# Nanobody edits against 2-oxo-4-hydroxy-4-carboxy-5-ureidoimidazoline decarboxylase

The target is 2-oxo-4-hydroxy-4-carboxy-5-ureidoimidazoline decarboxylase from an unclassified Chloroflexota bacterium; the binder is a nanobody. Residues are numbered sequentially along each chain.

Target: MPVALPPIDELDRLDTADFAGAMALVFEANPLLLERLARGRPFRSYAALIAAAREIVGRMSESERVALLASHPRIGSREAMSPASRREQGSASNAAIEDELSQLQDQYERTFGFRFVVFVNRRPRQAIVEVLRRRLNTTREIELATGIAEYLAICADRAGIGAV

Starting nanobody: EVQLVESGGGLVQAGGSLRLSCAASGRTSSIYAMGWFRQAPGKERTFVARIYLSSGKTYYADSVKGRFTISRDNAKNTVYLQMNSLKPEDTAIYYCAAQAVGPAGLSYVYWGQGTQVTVSS

Here is the predicted structure of the unmutated complex.
Amino acid sequence: MPVALPPIDELDRLDTADFAGAMALVFEANPLLLERLARGRPFRSYAALIAAAREIVGRMSESERVALLASHPRIGSREAMSPASRREQGSASNAAIEDELSQLQDQYERTFGFRFVVFVNRRPRQAIVEVLRRRLNTTREIELATGIAEYLAICADRAGIGAV
Amino acid sequence: EVQLVESGGGLVQAGGSLRLSCAASGRTSSIYAMGWFRQAPGKERTFVARIYLSSGKTYYADSVKGRFTISRDNAKNTVYLQMNSLKPEDTAIYYCAAQAVGPAGLSYVYWGQGTQVTVSS
């Protein structure tokens, strides 16, 4: 469990605002998801919390899921320079690879209408570029589902339970 | 960006008291919780106390309940840890932490540099 995350029983006792603040470390600042999670308390574990999040996201509309992905930072953005984001996005490599990554992310968003999200899992930037090229050759419906699965994997990792 | 500066550490005899302070500066309006963690020699950093700034609710590790009190100064973005009835096992580097929402809604944990507390028998 990450050092800064509260024990699960503390989350059960928080008012909604404190819950949302604490859980933004895991789920980012996504008000709809966080509000619905707060209403689902108590949870027995962080694994149960992540399972509840998966169920909630599974019931979201397409536009709500697109908005969820848009809240996640782009790989290579200034937000990615925090210690937590660096762990999730890997180290920056060289200028040519970063430029290609930026161009492919722009192409992804133009093609599908939502942000490219991937659980980096400490992979080097070149490996992520290869993933992005392959995912550009899929359909919008598959990519929305893939992006949501990747987002939830990131949340699980932040909660200390690994990808599920 | 948030910066944290701890103060108030030192040497004290068992049974004594110390008061730690942690001043936050920078984008402090984005802070939603602050707390204290400690790291004894050769051990991992462990939770001591946390305060949620919206509600004022406080939480403590079992090992310090009844002896330590976390509080805040609403006007100055400063939190305090009052440590009473100190024991040799409380000897550690004490770190202030702030949990904040940054740009684009990402949440971050910021750490201070730490302050040494040494409790002698």

The structures and the changes in binding described here are a computational model's predictions, not laboratory observations.

1. The first mutant, G105A + V109L, changes two CDR3 positions of the starting design, and it is predicted to bind more weakly. The incumbent's V109 sits against target residues A4 and L25; L109 keeps A4 but loses L25. At 105, glycine brushes E28 and A29, while alanine touches only A29. Leucine's extra bulk may suit this small nonpolar patch less well than valine, though the pair does not show which edit matters. The starting design stays the incumbent.

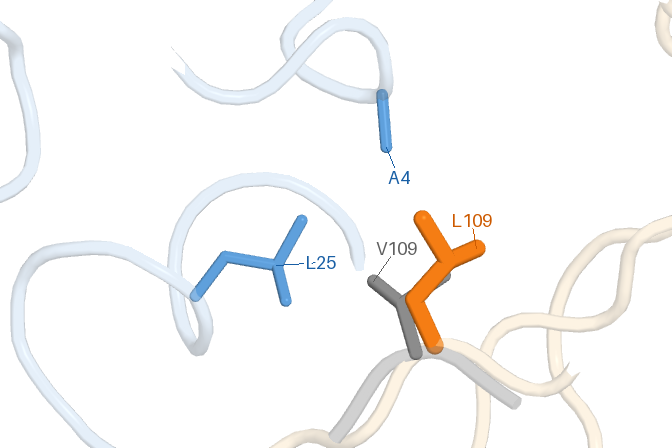
V109L beside target residues A4 and L25, with the old side chain gray, the new one orange and the target blue. Here and below, any dashes link polar atoms that lie close in one sampled model; the discussion ignores those that don't recur across predictions.

2. Q99L is a single CDR3 edit, and computed binding goes down sharply. In the incumbent, Q99 rests against L25 on a target helix. With leucine, the model no longer settles on a reliable placement for the complex, so there are no new contacts to compare. Leucine is nonpolar, as is L25, so simple polarity does not explain the drop. Q99 is kept.

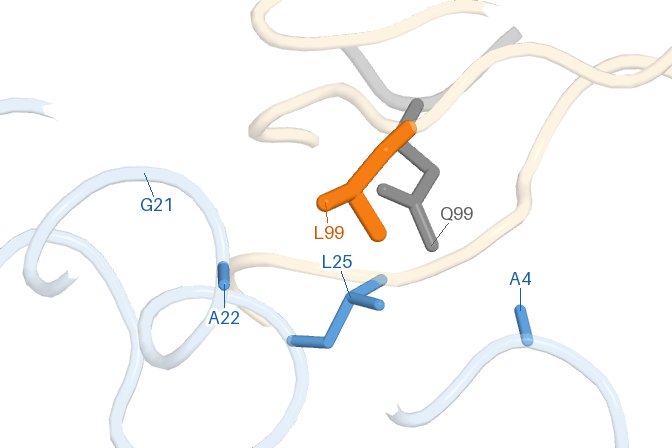
Q99L laid onto the earlier design's pose, near target residues A4, G21, A22 and L25.

3. Y59D replaces a CDR2 tyrosine with aspartate, and the modelled interface deteriorates badly. Y59 lies across the target's E10, R13 and L14, giving the incumbent a broad aromatic surface there. The aspartate version has no trustworthy predicted pose. A likely reason is charge: aspartate brings a second negative group close to E10 and gives up the ring that covered L14. The incumbent keeps Y59.

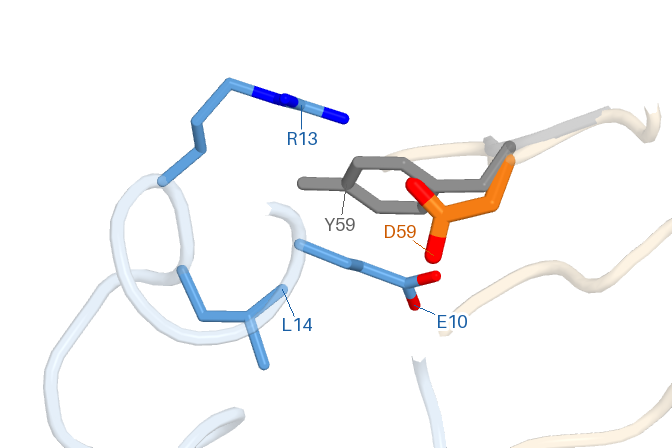
Y59D laid onto the earlier design's pose, near target residues E10, R13 and L14.

4. Y32F + Y59H pairs a CDR1 edit with a CDR2 edit, and predicted binding is essentially unchanged. The incumbent's Y32 side chain hydrogen-bonds to the backbone of G21 and also sits against that residue. F32 cannot make the bond, having no hydroxyl, but it covers both G21 and A22. H59 keeps contact with E10 while losing R13 and L14. The aromatic surface left at both positions may be enough to hold the level, although one edit could be masking the other. Neither is carried forward.

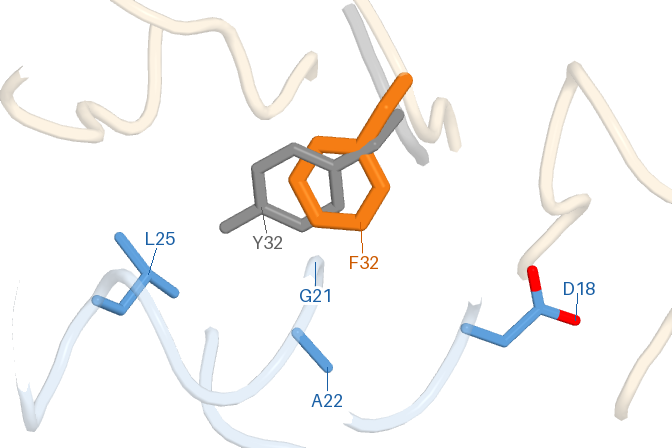
Y32F near target residues D18, G21, A22 and L25.

5. Y32V + Q99L changes CDR1 and CDR3 together, and the mutant is predicted to bind far more weakly. The incumbent has Y32 bonded to the backbone of G21 and Q99 against L25; the mutant gives no dependable arrangement of either replacement. Valine is smaller than tyrosine and has no hydroxyl, which may leave G21 poorly covered. Even so, Q99L alone already did comparable harm, so the share due to Y32V is unclear. Both original residues stay.

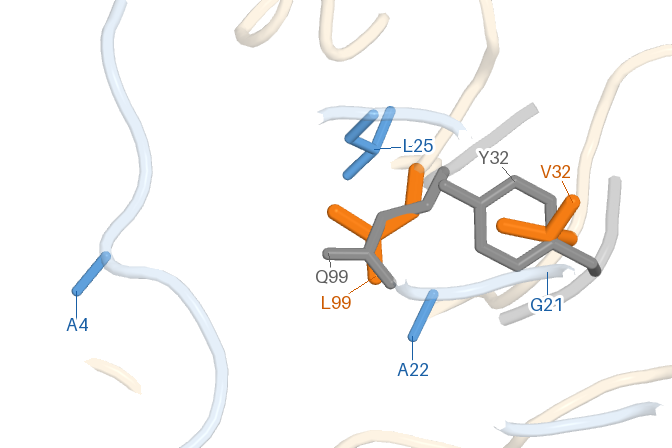
Y32V and Q99L near target residues A4, G21, A22 and L25.

6. A104G + L106Y edits two nearby CDR3 positions, and computed binding goes down. The incumbent's L106 rests on the target's E28 and P73. Y106 still meets E28, adds A80 and S82, and forms a side-chain hydrogen bond to the backbone of S71, but its contact with P73 is gone. Residue 104 makes only a light touch in either form, moving from S71 to A29. On contacts alone the tyrosine looks richer, so they do not explain the loss. The incumbent is unchanged.

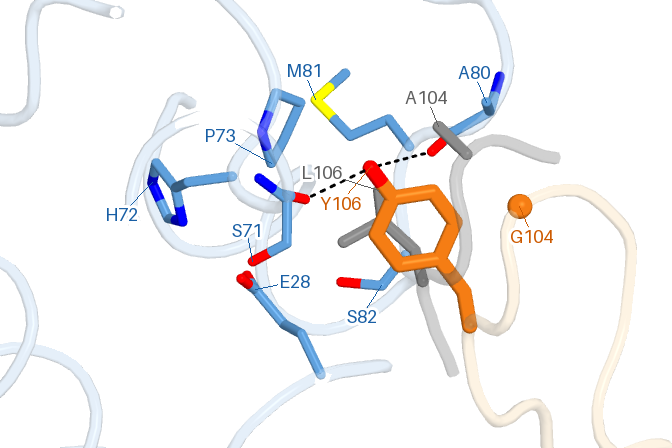
L106Y and A104G near target residues E28, S71, H72, P73, A80, M81 and S82.

7. L106G strips the side chain from the same CDR3 position, and predicted binding is weaker. Where L106 covers E28 and P73, G106 has no lasting contact with the target. The effect also reaches V109, which loses its hold on L25. Since this is a single edit, the loss can be assigned to it; the probable reason is the missing nonpolar bulk. L106 remains in the incumbent.

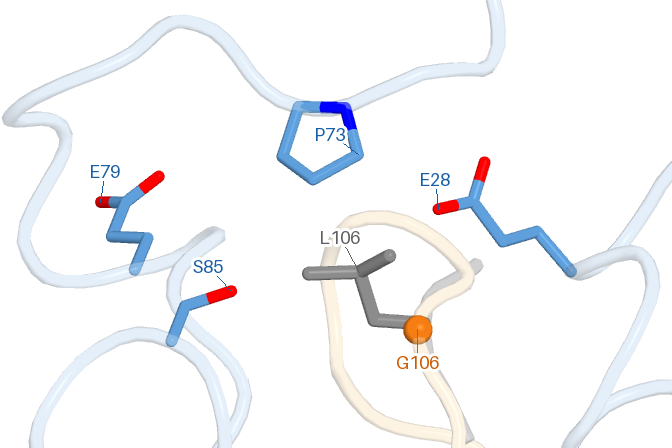
L106G near target residues E28, P73, E79 and S85.

8. S107G + Y108L alters two adjacent CDR3 residues, and the modelled interface improves. The starting S107 sits against A24 and L25; G107 instead forms a backbone-to-backbone hydrogen bond with A24. L108, like Y108 before it, only grazes the target, touching L25 and S82. Elsewhere V101 gains contact with A24, while L106 gives up P73. Glycine's lack of a side chain may let the two backbones come close, but the pair leaves the credit undivided. Both edits are carried forward in a new incumbent.

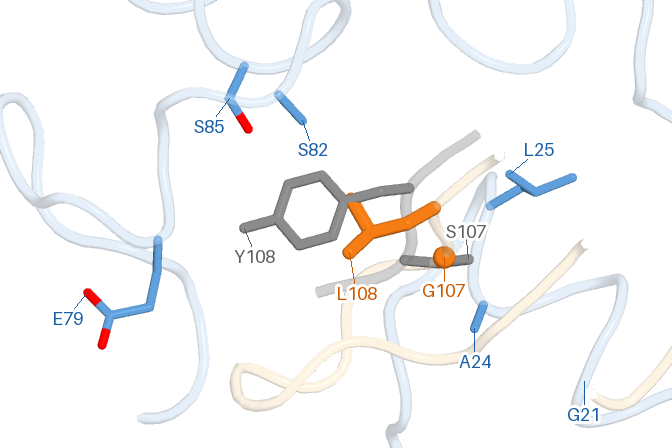
S107G and Y108L near target residues G21, A24, L25, E79, S82 and S85.

9. S55T + G107D joins a CDR2 edit to a CDR3 edit, and the mutant is predicted to bind much more weakly. In the incumbent, S55 hydrogen-bonds to D18 and G107 pairs backbone to backbone with A24. Neither contact can be followed in the mutant, whose pose is too uncertain to read. Threonine retains serine's hydroxyl, so the bulkier, charged aspartate is the likelier problem, but this mutant alone cannot settle it. The incumbent keeps S55 and G107.

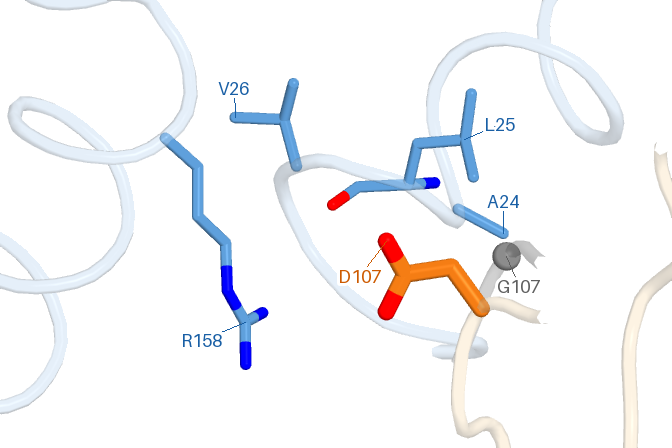
G107D near target residues A24, L25, V26 and R158.

10. S55F + V109T changes CDR2 and CDR3, and computed binding goes down by a large margin. The incumbent uses S55 to hydrogen-bond with D18 and V109 to cover A4. The model finds no convincing placement for the mutant. Phenylalanine has no polar group to offer D18, and threonine is more polar than valine beside A4; either mismatch could contribute, and the two are not separated. Neither edit is adopted.

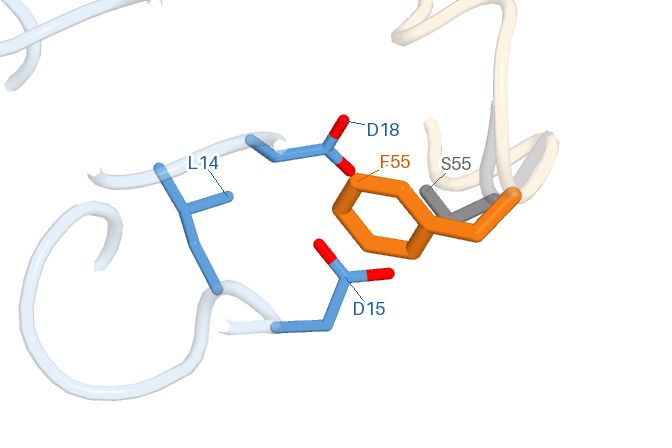
S55F laid onto the earlier design's pose, near target residues L14, D15 and D18.

11. S54N + G107L edits one residue in CDR2 and one in CDR3, and the modelled interface deteriorates severely. S54 merely brushes D18 in the incumbent, whereas G107 makes the backbone hydrogen bond with A24. No firm pose emerges for the replacements. Leucine's bulk at 107 may be hard to accommodate so close to the target, but S54N is untested by itself. The incumbent stands.

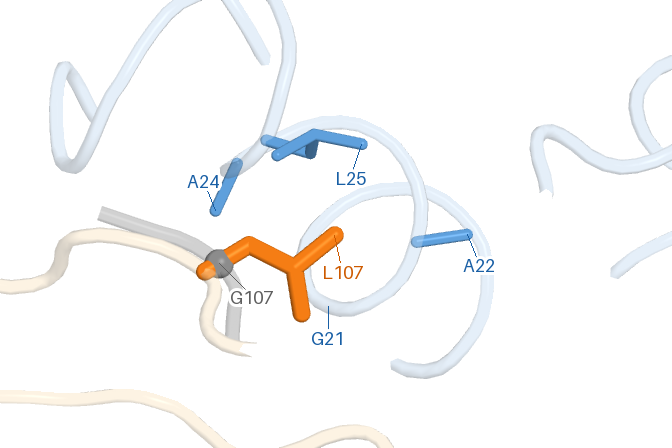
G107L near target residues G21, A22, A24 and L25.

12. G102N is a single CDR3 edit, and the mutant is predicted to bind more tightly. G102 has no stable contact with the target. N102 reaches the helix carrying E79 and hydrogen-bonds through its side chain to that residue's backbone. The gain plausibly comes from this added polar contact, which glycine has no side chain to make. N102 is carried forward, alongside G107 and L108.

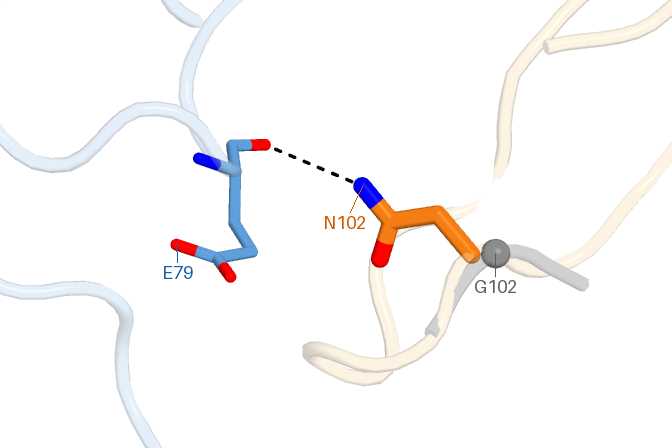
G102N near target residue E79.

13. S55G + N102G alters CDR2 and returns position 102 to glycine; predicted binding is weaker. G102 drops the hydrogen bond to the backbone of E79. G55 bonds to D15 and D18 through its own backbone, in place of the serine side chain's bond to D18. S54 also gains bonds to D15 and D18, and R45 meets M1, but contacts from F37 to V3, R50 to P6 and K57 to the backbone of R13 disappear. Losing N102's polar side chain probably accounts for part of the decline; the share due to S55G is unknown. The incumbent keeps both residues.

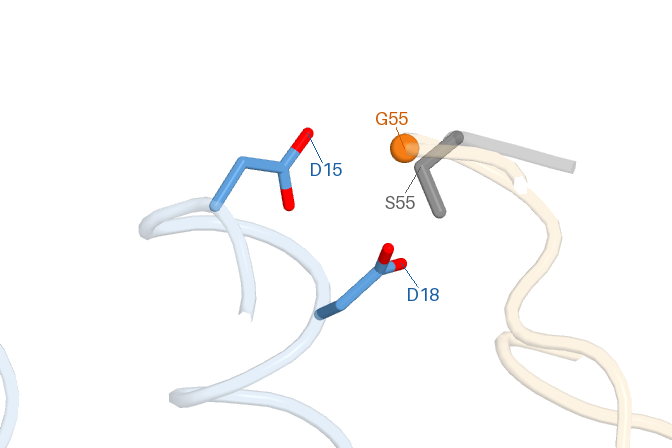
S55G near target residues D15 and D18.

14. G107D, now tested by itself, is a CDR3 edit for which computed binding goes down steeply. The incumbent's G107 holds its backbone hydrogen bond with A24, and the aspartate form again lacks a believable pose. Here the large loss belongs to one edit. Aspartate is both larger than glycine and charged, a poor match for the nonpolar A24 and L25 nearby. G107 stays.

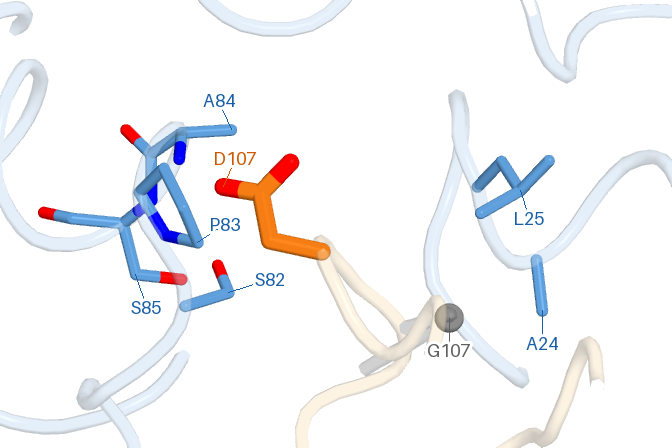
G107D laid onto the earlier design's pose, near target residues A24, L25, S82, P83, A84 and S85.

15. L106I + G107Q changes neighbouring CDR3 residues, and the mutant is predicted to bind far more weakly. L106 in the incumbent makes light contact with a wide ring of target residues: A24, E28, P73, E79, A80, S85 and R158. G107 bonds to the backbone of A24. The model cannot place the mutant with confidence. Glutamine's longer side chain at 107 may be the obstacle, though isoleucine's effect is not isolated. Neither edit is kept.

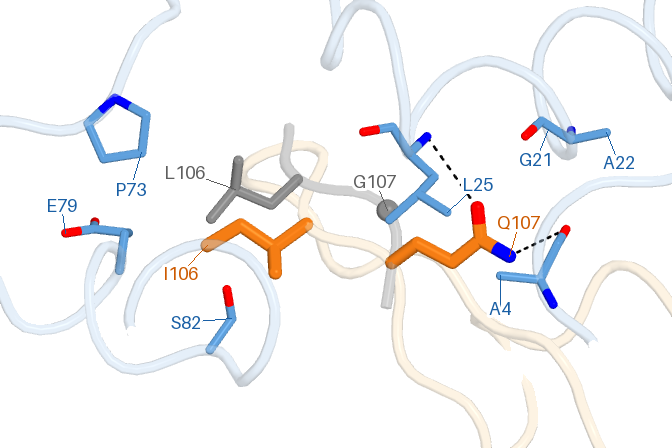
L106I and G107Q near target residues A4, G21, A22, L25, P73, E79 and S82.

16. S55T + L106M edits CDR2 and CDR3, and predicted binding stays level. T55 preserves the hydrogen bond to D18, as its hydroxyl allows. M106 settles on E28 and P73 in place of leucine's many light touches. S54 gains a hydrogen bond to D18 and V101 meets G21, while Q99 loses its side-chain bond to the backbone of A4. These similar replacements seem tolerated together, but they offer no gain, so the incumbent is retained.

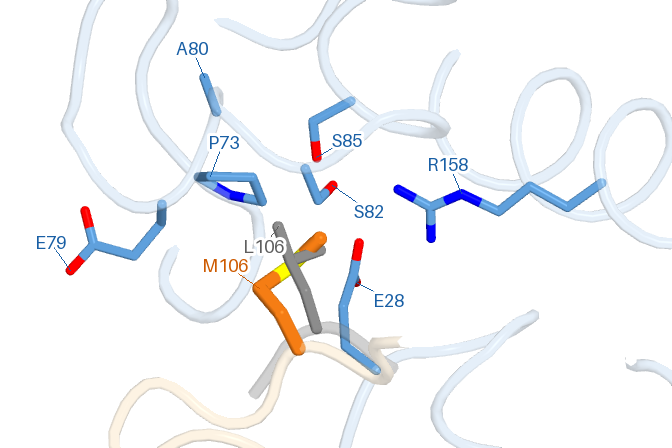
L106M near target residues E28, P73, E79, A80, S82, S85 and R158.

17. Y32Q + Q99L changes CDR1 and CDR3, and predicted binding is stronger. Y32 had bonded to the backbone of G21 and covered G21 and A22; Q32 keeps only the contact with G21. L99 gives up glutamine's bond to the backbone of A4 but now rests on A22 and L25. A104 also gains P73, while V101 loses A24. Leucine's nonpolar side chain suits A22 and L25, yet the same residue failed in the starting background, so its benefit appears to depend on its surroundings. Both edits are carried forward.

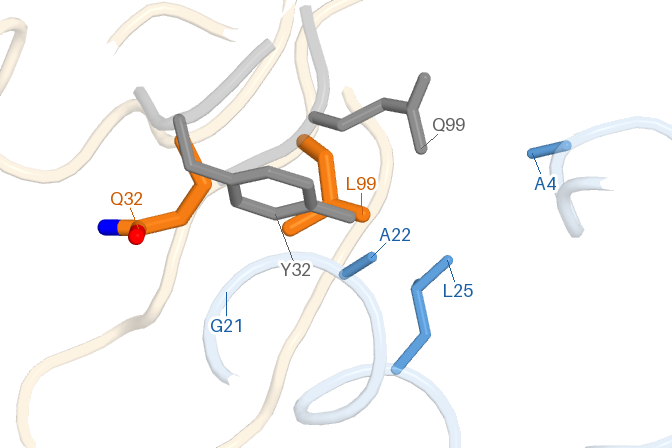
Y32Q and Q99L near target residues A4, G21, A22 and L25.

The overall best is this last mutant, which carries Y32Q, Q99L, G102N, S107G and Y108L. It is predicted to bind far more tightly than the starting design.

Final nanobody: EVQLVESGGGLVQAGGSLRLSCAASGRTSSIQAMGWFRQAPGKERTFVARIYLSSGKTYYADSVKGRFTISRDNAKNTVYLQMNSLKPEDTAIYYCAALAVNPAGLGLVYWGQGTQVTVSS

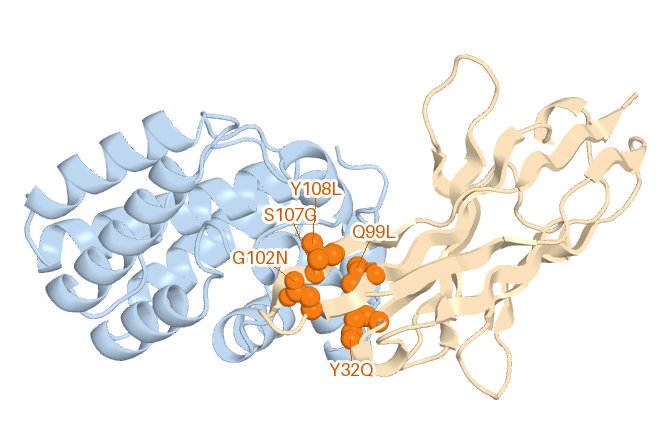
The whole final complex, with the target pale blue, the binder pale orange and the side chains that differ from the start as orange spheres.

## What this target wants from a binder

The predictions favor a CDR3 that fits closely against the target. Position 107 is best kept as glycine: aspartate is strongly unfavorable by itself, and leucine and glutamine appear only in mutants that fail. Serine was workable at the start. Position 102 favors asparagine, whose side chain reaches the backbone of E79. Position 106 needs nonpolar bulk over E28 and P73; leucine serves, methionine seems tolerated, and glycine is worse. Valine at 109 suits A4 and L25, while leucine and threonine there occur only in weaker pairs.

Positions 32 and 99 should be considered together. Leucine at 99 is harmful in the starting design but part of a gain beside Q32 in the later one. Whether Q32 or the altered CDR3 makes the difference remains open.

In CDR2, position 55 favors a small hydroxyl side chain facing D18, and phenylalanine there is a doubtful choice. Position 59 wants an aromatic surface near E10, not a negative charge. R50, which forms a salt bridge with E10, and Y52, which hydrogen-bonds to it, were never varied; keeping them is sensible, but their importance is untested.